The target was arylamine N-acetyltransferase from Alphaproteobacteria.

Target sequence: MSDMPIDIEAYFARIGYEGGREPTLENLTAIQFAHATSIPFENLSILFGQGVQLDLDTLQSKIVGACRGGYCFEQNGLALAALSQLGFKARGLIGRVRWMVEDGVAAPLTHMLICVEFDDGAYIYDGGFGGIRLTGVLKLEPDLVQKTRHEDHRIVRHGENYTIQANLGQAAPDDRWANVCEFTLTPQSPVDYELSSWYTSTHPESLFTNNLIVERPSAEARRMIFNNTFIERKRGEDQTVHEIADVDEMVALLDLHFDLPVETDEQRKVLERFLVPSAL

Starting minibinder sequence: MRRRRRRRIVFKLNKVIKKFESIITKESKKLDKEERKALEAFELALKKLLRKARKEPKSVEEIIKEVRNLGKARGDKIYEFAQQFIALFRELFR

Predicted complex (target, then binder):
């Protein structure tokens, strides 16, 4: 009988991770980078009517076996189990999406992230944020500006709330700190994620039932599809925004940049719905 | 045994394509619009080839031959990228 719940060898092969298995900060950081740059954020299972299942066998079959991605509950659910099996002192957290959300809007608790404890303190691991995904871990230390392979980040604290911010301007004096995710350290259980994922994947007003959202950073660029828009920011360059002309281009982009081949005419018809700009 | 060998093959294929993606991202900055389209078409064909190789492994030399042919069919500039991929592939599958 093999050890479960995670086939670590297959997971490491999926993300191209060559480092050690010891629960060190160095290995955690390398695993996050490998995961984030290999496994696309995507909500295709929701849009195609396949639903979302969070059991580890389904997550491994989808993400590792079929080379798909997922949204935060899927990606961080898999990562949490893998990190725990490797001996990291990891636990799940829940938060609110703030990225591109108007200030003051009440946002639901629809984002999963991971806290990892070390002797010198706690670190935030998040392999599953759609839009501006972390490519390195963040020390849970308020107001500390931290470099990553991509944007500088910091975590700010107000009472029991923490907010991850990304610097869209890169460095002072041109700092432009944008809110990414707001969270607390309240412990979560698997049933809490099932509830949040059910709402997020099925509610008619959910961001993920109403929009096509696909994102995958590489070492050299960030790339995203949001509805009819392909967005790319190469390292050292201004962001480019390209309106996707038709479903053939969309399917080519999904395969080319996100490793998400579209297999059926039915899937293509679903995707065509997102080529019409939202009126509002 | 067979699971371990397949995992090593999958690992190497995933690694080579990630390395090649970095090269393309850097070098595409120097290309005009038509050249970028041709490179994207090549990269897509290459990804389809490698997807098949993950499922039904081919010999190193069979994969190299197919990549060379993909590059030759698309002109001198794209053939240069095909040769860069082949060099990476030989190094990782040595």
């Amino acid at each position: 009988m093999s050890d479960m719940p995670i086939d670590i060898e297959a997971y490491f092969a999926r993300i191209g991770y060559e480092g050690g298995r010891e629960p060190t900060l160095e290995n955690l950081t390398a695993i996050q980078f490998a995961h984030a740059t290999s496994i696309p954020f995507e909500n295709l299972s929701i849009l195609f009517g396949q639903g979302v299942q969070l059991d580890l066998d389904t997550l491994q079959s989808k993400i590792v076996g079929a080379c798909r991605g997922g949204y935060c509950f899927e990606q961080n659910g898999l990562a949490l189990a893998a990190l725990s099996q490797l001996g990291f002192k990891a636990r799940g957290l829940i938060g609110r999406v703030r990225w591109m959300v108007e200030d003051g809007v009440a946002a639901p608790l629809t984002h999963m992230l991971i806290c990892v404890e070390f002797d010198d303190g706690a670190y935030i691991y998040d392999g599953g944020f759609g839009g501006i995904r972390l490519t390195g871990v963040l020390k849970l230390e308020p107001d500390l500006v931290q470099k990553t392979r991509h944007e500088d980040h910091r975590i700010v604290r107000h009472g029991e709330n923490y907010t991850i911010q990304a610097n869209l301007g890169q460095a002072a004096p041109d700092d432009r700190w944008a809110n990414v995710c707001e969270f607390t350290l309240t412990p979560q259980s698997p049933v809490d994620y099932e509830l949040s994922s059910w709402y997020t994947s099925t509610h008619p007003e959910s961001l993920f039932t109403n929009n096509l959202i696909v994102e995958r950073p590489s070492a050299e660029a960030r790339r995203m599809i949001f509805n009819n828009t392909f967005i790319e920011r190469k390292r050292g360059e201004d962001q480019t925004v390209h309106e996707i002309a038709d479903v053939d281009e969309m399917v080519a982009l999904l395969d080319l940049h996100f490793d998400l081949p579209v297999e059926t005419d039915e899937q293509r018809k679903v995707l065509e719905r997102f080529l019409v700009p939202s009126a509002l | 045994m067979r699971r371990r060998r397949r995992r090593r093959i999958v690992f190497k294929l995933n690694k080579v394509i990630k390395k090649f993606e970095s090269i393309i991202t850097k070098e595409s900055k120097k290309l005009d619009k038509e050249e970028r389209k041709a490179l994207e078409a090549f990269e897509l064909a290459l990804k389809k080839l490698l997807r098949k190789a993950r499922k039904e492994p081919k010999s190193v030399e069979e994969i190299i031959k197919e990549v060379r042919n993909l590059g030759k069919a698309r002109g001198d500039k794209i053939y240069e990228f095909a040769q860069q991929f082949i060099a990476l592939f030989r190094e990782l599958f040595r």

All structures and binding outcomes described here were predicted by computation, and none was measured.

The first design made the mutation Lys48→Leu in helix 2 of the starting binder, which served as the template. The variant was predicted to be a far worse binder than the template. Lys48 had only grazed target Asp255, yet with leucine the binder could not be placed reliably on the target. So slight a contact did not explain so large a loss, and lysine was kept.

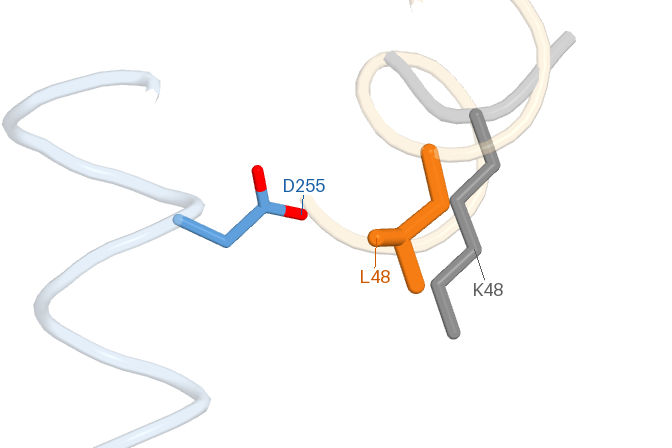
Binder Lys48→Leu, with the old side chain in gray, the new one in orange and target Asp255 in blue. The close-ups each come from a single predicted structure, whose polar contacts are dashed; the text follows the consensus of the predictions, so the two can differ.

With Glu21→Asp, in helix 1, predicted binding stayed about where it was. Glutamate had formed salt bridges with target Arg216 and Arg223, whereas aspartate, shorter by a methylene group, reached only Arg223. An acid of either length apparently suited this basic patch. The template remained unchanged.

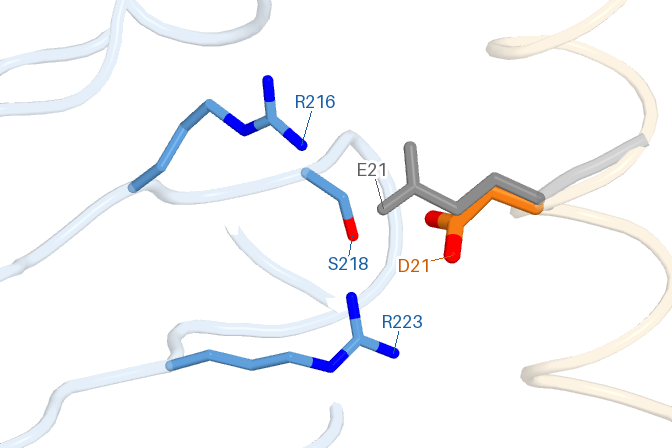
Binder Glu21→Asp with target Arg216, Ser218 and Arg223.

In the Lys26→Arg variant, modelled recognition of the target was intact. Both side chains extended from helix 1 to lie against target Glu220 and form a salt bridge with it, so either positive group seemed able to serve. The mutation was not carried forward.

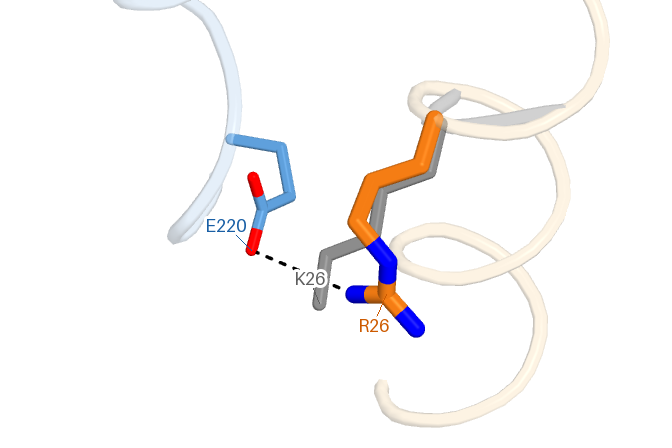
Binder Lys26→Arg with target Glu220.

The Glu21→Trp variant's computed affinity sank below that of the template. Where glutamate had paired with target Arg216 and Arg223, tryptophan left the binder without a well-defined position on the target. Since aspartate had been tolerated, the likely causes were the missing negative charge, the bulky ring, or both. Glutamate was retained.

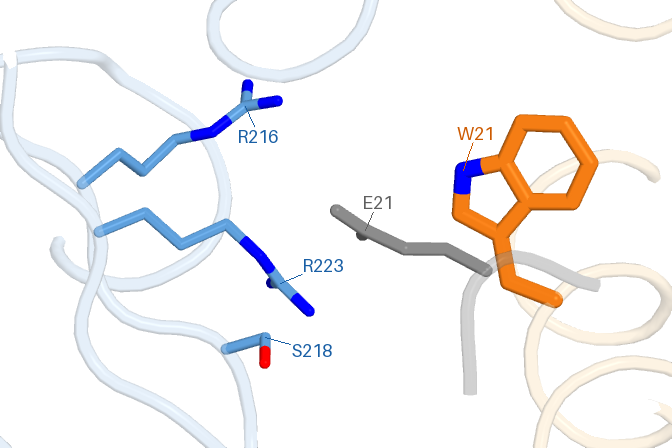
Binder Glu21→Trp with target Arg216, Ser218 and Arg223.

According to the prediction, Arg3→Gly made binding essentially no different. Arginine, near the start of helix 1, had formed a salt bridge with target Asp7, while glycine made no lasting contact. The bridge from binder Glu21 to target Arg216 also disappeared. Neither pairing seemed essential in this setting, and the template stayed as it was.

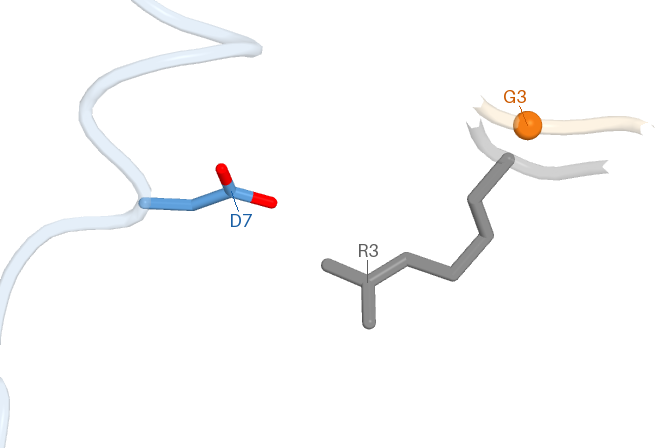
Binder Arg3→Gly with target Asp7.

The design carrying Leu44→Phe, in helix 2, was modelled as a much poorer binder than the template. Leucine had rested against Asp255 and Leu256 on a target helix, but phenylalanine yielded no trustworthy arrangement of the complex. The larger, rigid ring may have fitted poorly between the helices. Leucine stayed.

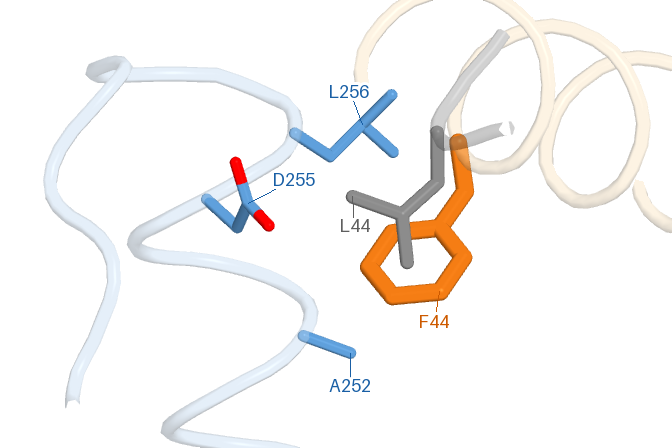
Binder Leu44→Phe with target Ala252, Asp255 and Leu256.

With Arg3→Lys, computed binding held roughly steady. Lysine preserved the positive charge but lost the salt bridge to target Asp7 and found no other stable partner. Together with the glycine result, this suggested that binder position 3 contributed little. The mutation was not adopted.

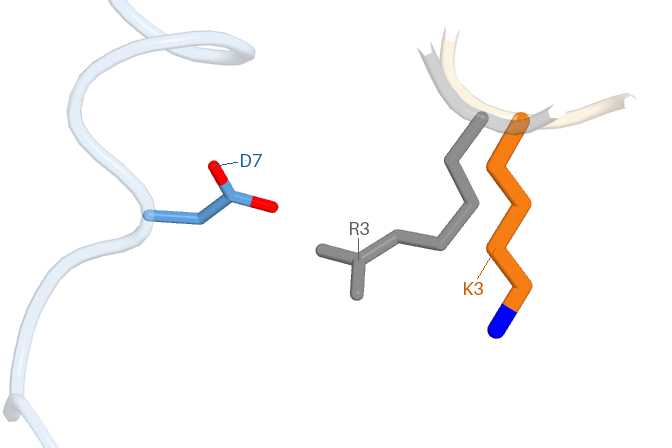
Binder Arg3→Lys with target Asp7.

In the Thr25→Asp variant, predicted recognition of the target was far better. Threonine, in helix 1, had lain against target Glu220 and Lys234 and hydrogen-bonded to Arg223. Aspartate gave up the Lys234 contact, remained against Glu220, gained a hydrogen bond to target Ser218 and formed a salt bridge with Arg223. The gain plausibly came from a carboxylate that could both accept a hydrogen bond and complement the arginine's charge. This design became the template.

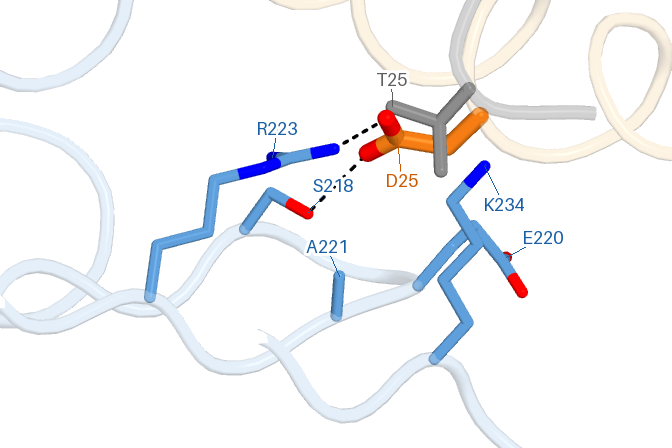
Binder Thr25→Asp with target Ser218, Glu220, Arg223 and Lys234.

The Lys15→Ile variant's expected affinity rose above that of the new template. Lysine, in helix 1, had leaned on target Glu18 and formed a salt bridge with it. Isoleucine lost the bridge but fitted against both Gly16 and Glu18 in the target loop. Exposed salt bridges often contribute little because water competes for the charges, so the broader packing may have been worth more. The mutation joined Thr25→Asp in the template.

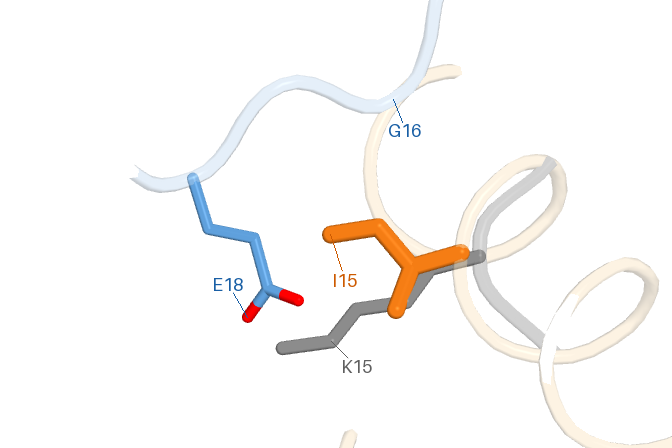
Binder Lys15→Ile with target Gly16 and Glu18.

Lys19→Tyr, also in helix 1, was predicted to make binding much weaker. Neither residue held a persistent contact with the target. Elsewhere, binder Arg54 came to rest on target Cys67, and binder Lys47 lost its packing against target Leu256. These changes hinted at a shifted binder, but contacts at the mutated position offered no explanation. Lysine was kept.

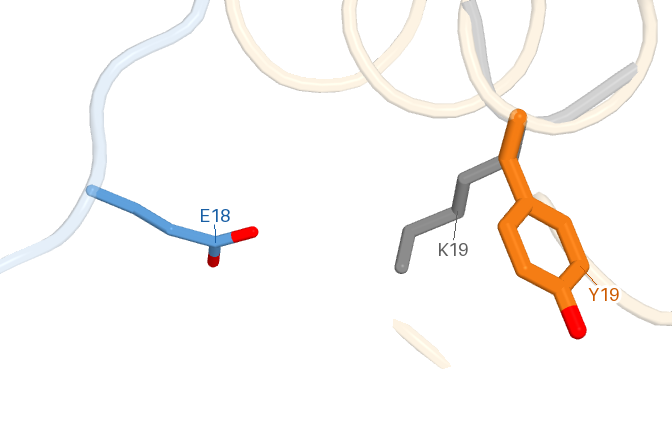
Binder Lys19→Tyr with target Glu18.

The Asn14→Arg design was computed to be a worse binder than the template. Like asparagine, the new helix 1 residue hydrogen-bonded to the backbone of target Ala13, but it also brought a positive charge near the target's own Arg14. Binder Arg54 gained a hydrogen bond to the backbone of target Gly65, while binder Arg7 lost its salt bridge to target Asp7, and binder Phe11 and Lys47 lost their packing against target Tyr17 and Leu256, respectively. Repulsion between the arginines may have unsettled the wider interface, and the mutation was dropped.

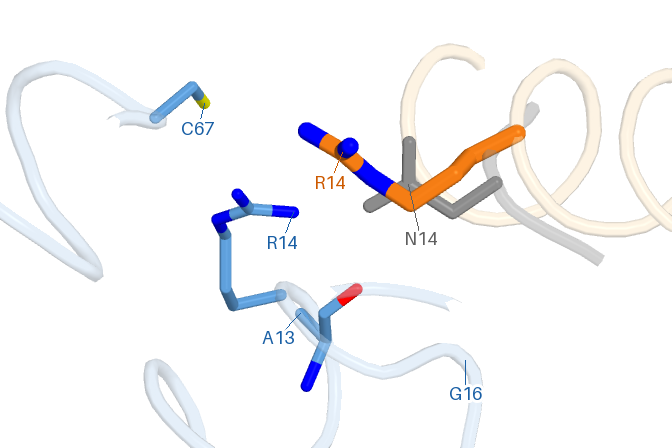
Binder Asn14→Arg with target Ala13, Arg14, Gly16 and Cys67.

When Leu44→Phe was made again, now in the template containing Ile15 and Asp25, predicted binding went down sharply. Leucine had nestled against target Ala252, Asp255 and Leu256, whereas phenylalanine touched only Asp255 and Leu256. The loss in both backgrounds suggested that this site depended on the shape of the side chain as well as its hydrophobicity. Leucine again remained.

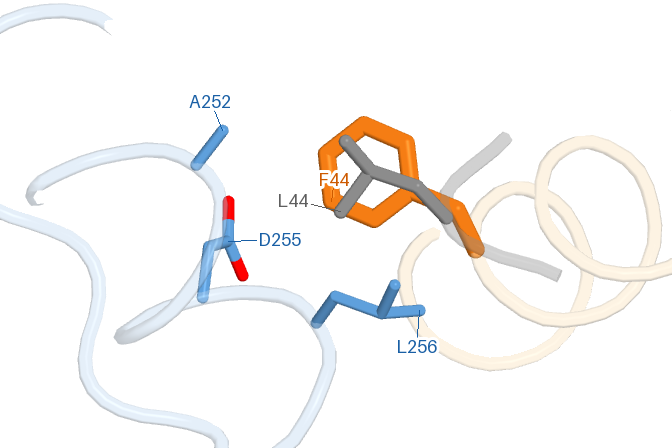
Binder Leu44→Phe with target Ala252, Asp255 and Leu256.

In the Phe11→Arg variant, modelled recognition of the target was better. The helix 1 phenylalanine had covered target Ala13, Gly16, Tyr17 and Glu18. Arginine still lay against Ala13 and Gly16 and exchanged the remaining packing for a hydrogen bond to the Tyr17 backbone. Its aliphatic stem probably replaced part of the ring's surface, while its polar tip supplied a hydrogen-bond donor that the ring lacked. The mutation was added to the template.

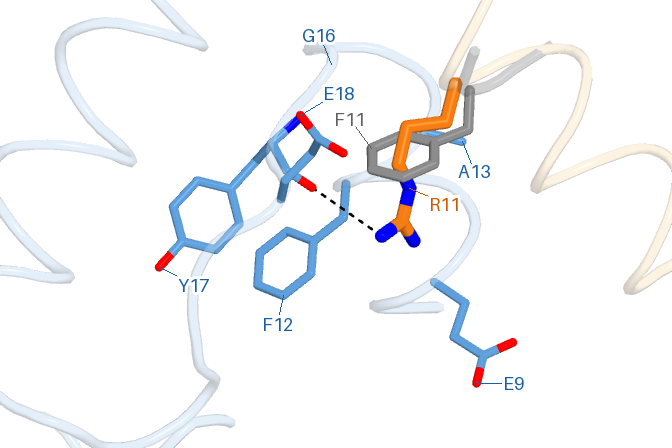
Binder Phe11→Arg with target Ala13, Gly16, Tyr17 and Glu18.

The Glu21→Lys variant's predicted affinity fell below that of the template. Glutamate had formed a salt bridge with target Arg216 and sat against Ser218. Lysine instead hydrogen-bonded to target His257 and the backbone of Leu256, and placed its charge close to target Arg223. The new bonds evidently did not make up for reversing the charge, which agreed with the preference for an acid suggested by aspartate and tryptophan. Glutamate was kept.

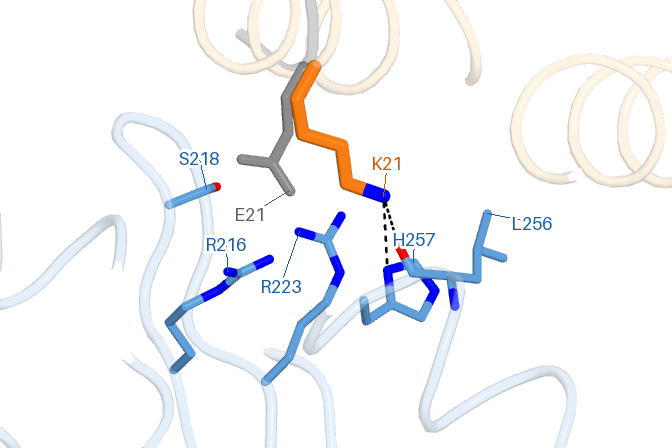
Binder Glu21→Lys with target Arg216, Ser218, Arg223, Leu256 and His257.

In the prediction, Glu43→Val in helix 2 made binding far weaker. Valine touched target Leu256, as glutamate had. Meanwhile, binder Arg54 gained a contact with target Cys67, and binder Glu21 lost its contact with target Ser218. These small differences did not account for the size of the loss, although valine's β-branched side chain is generally less suited to a helix. The template was unchanged.

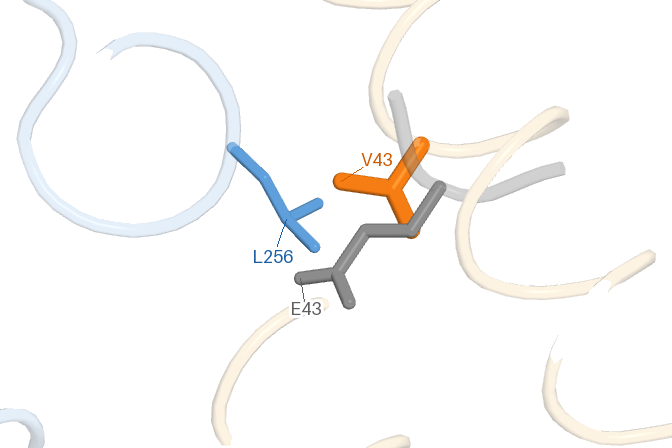
Binder Glu43→Val with target Leu256.

The Asp25→Asn design was expected to be a far worse binder than the template. Asparagine preserved the hydrogen bond to target Ser218 and the packing against Glu220, but the salt bridge to target Arg223 became a hydrogen bond. Binder Lys26 also lost its salt bridge to target Glu220. Because aspartate and asparagine have nearly the same shape, the comparison pointed to negative charge as the advantage over both asparagine and threonine. Aspartate was retained.

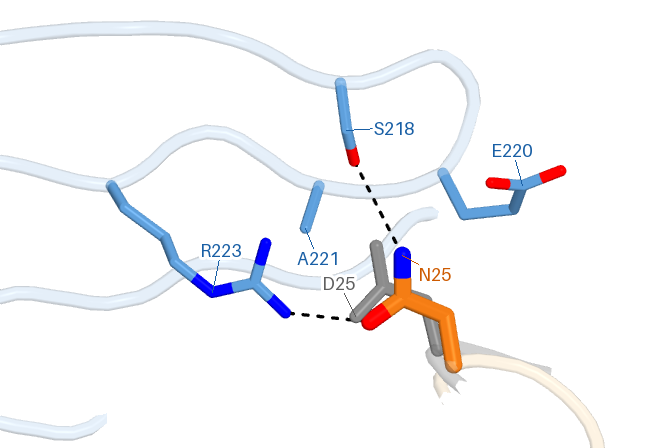
Binder Asp25→Asn with target Ser218, Glu220, Ala221 and Arg223.

The best design overall combined Phe11→Arg, Lys15→Ile and Thr25→Asp. It was predicted to bind far better than the starting binder, and its interface was modelled with confidence.

Final sequence: MRRRRRRRIVRKLNIVIKKFESIIDKESKKLDKEERKALEAFELALKKLLRKARKEPKSVEEIIKEVRNLGKARGDKIYEFAQQFIALFRELFR

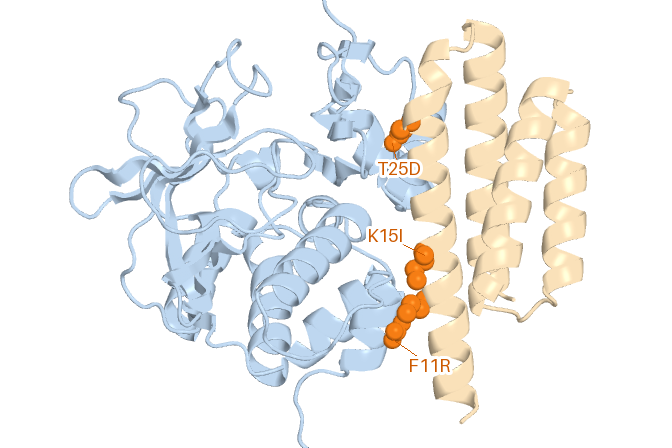
The whole final complex, with the target in pale blue, the binder in pale orange and the side chains that differ from the start as orange spheres.

Against this target, the predictions favored a binder with acids on helix 1 facing target Arg216 and Arg223: aspartate at position 25 above all, and glutamate or aspartate at 21. Near the target loop from Gly16 to Glu18, they favored isoleucine at binder position 15 for packing, and arginine at 11 for packing combined with a backbone hydrogen bond. Neutral Asn14 on the binder bonded to the backbone of target Ala13 and Arg14. Binder position 26 accepted either lysine or arginine opposite target Glu220, and position 3 appeared to matter little.

On helix 2, the predictions favored keeping binder Glu43 and Leu44 against target Leu256. Salt bridges from binder Lys47 and Arg51 to target Asp259 and Asp255, respectively, also formed part of the interface, as did hydrogen bonds from binder Lys18 on helix 1 to target Thr37 and Ser38, although no mutation tested them. The binder changes to avoid were a neutral residue at 25, a bulky or positive one at 21, arginine at 14 and an aromatic ring at 44, along with tyrosine at 19, valine at 43 and leucine at 48, whose large predicted costs the contacts left unexplained.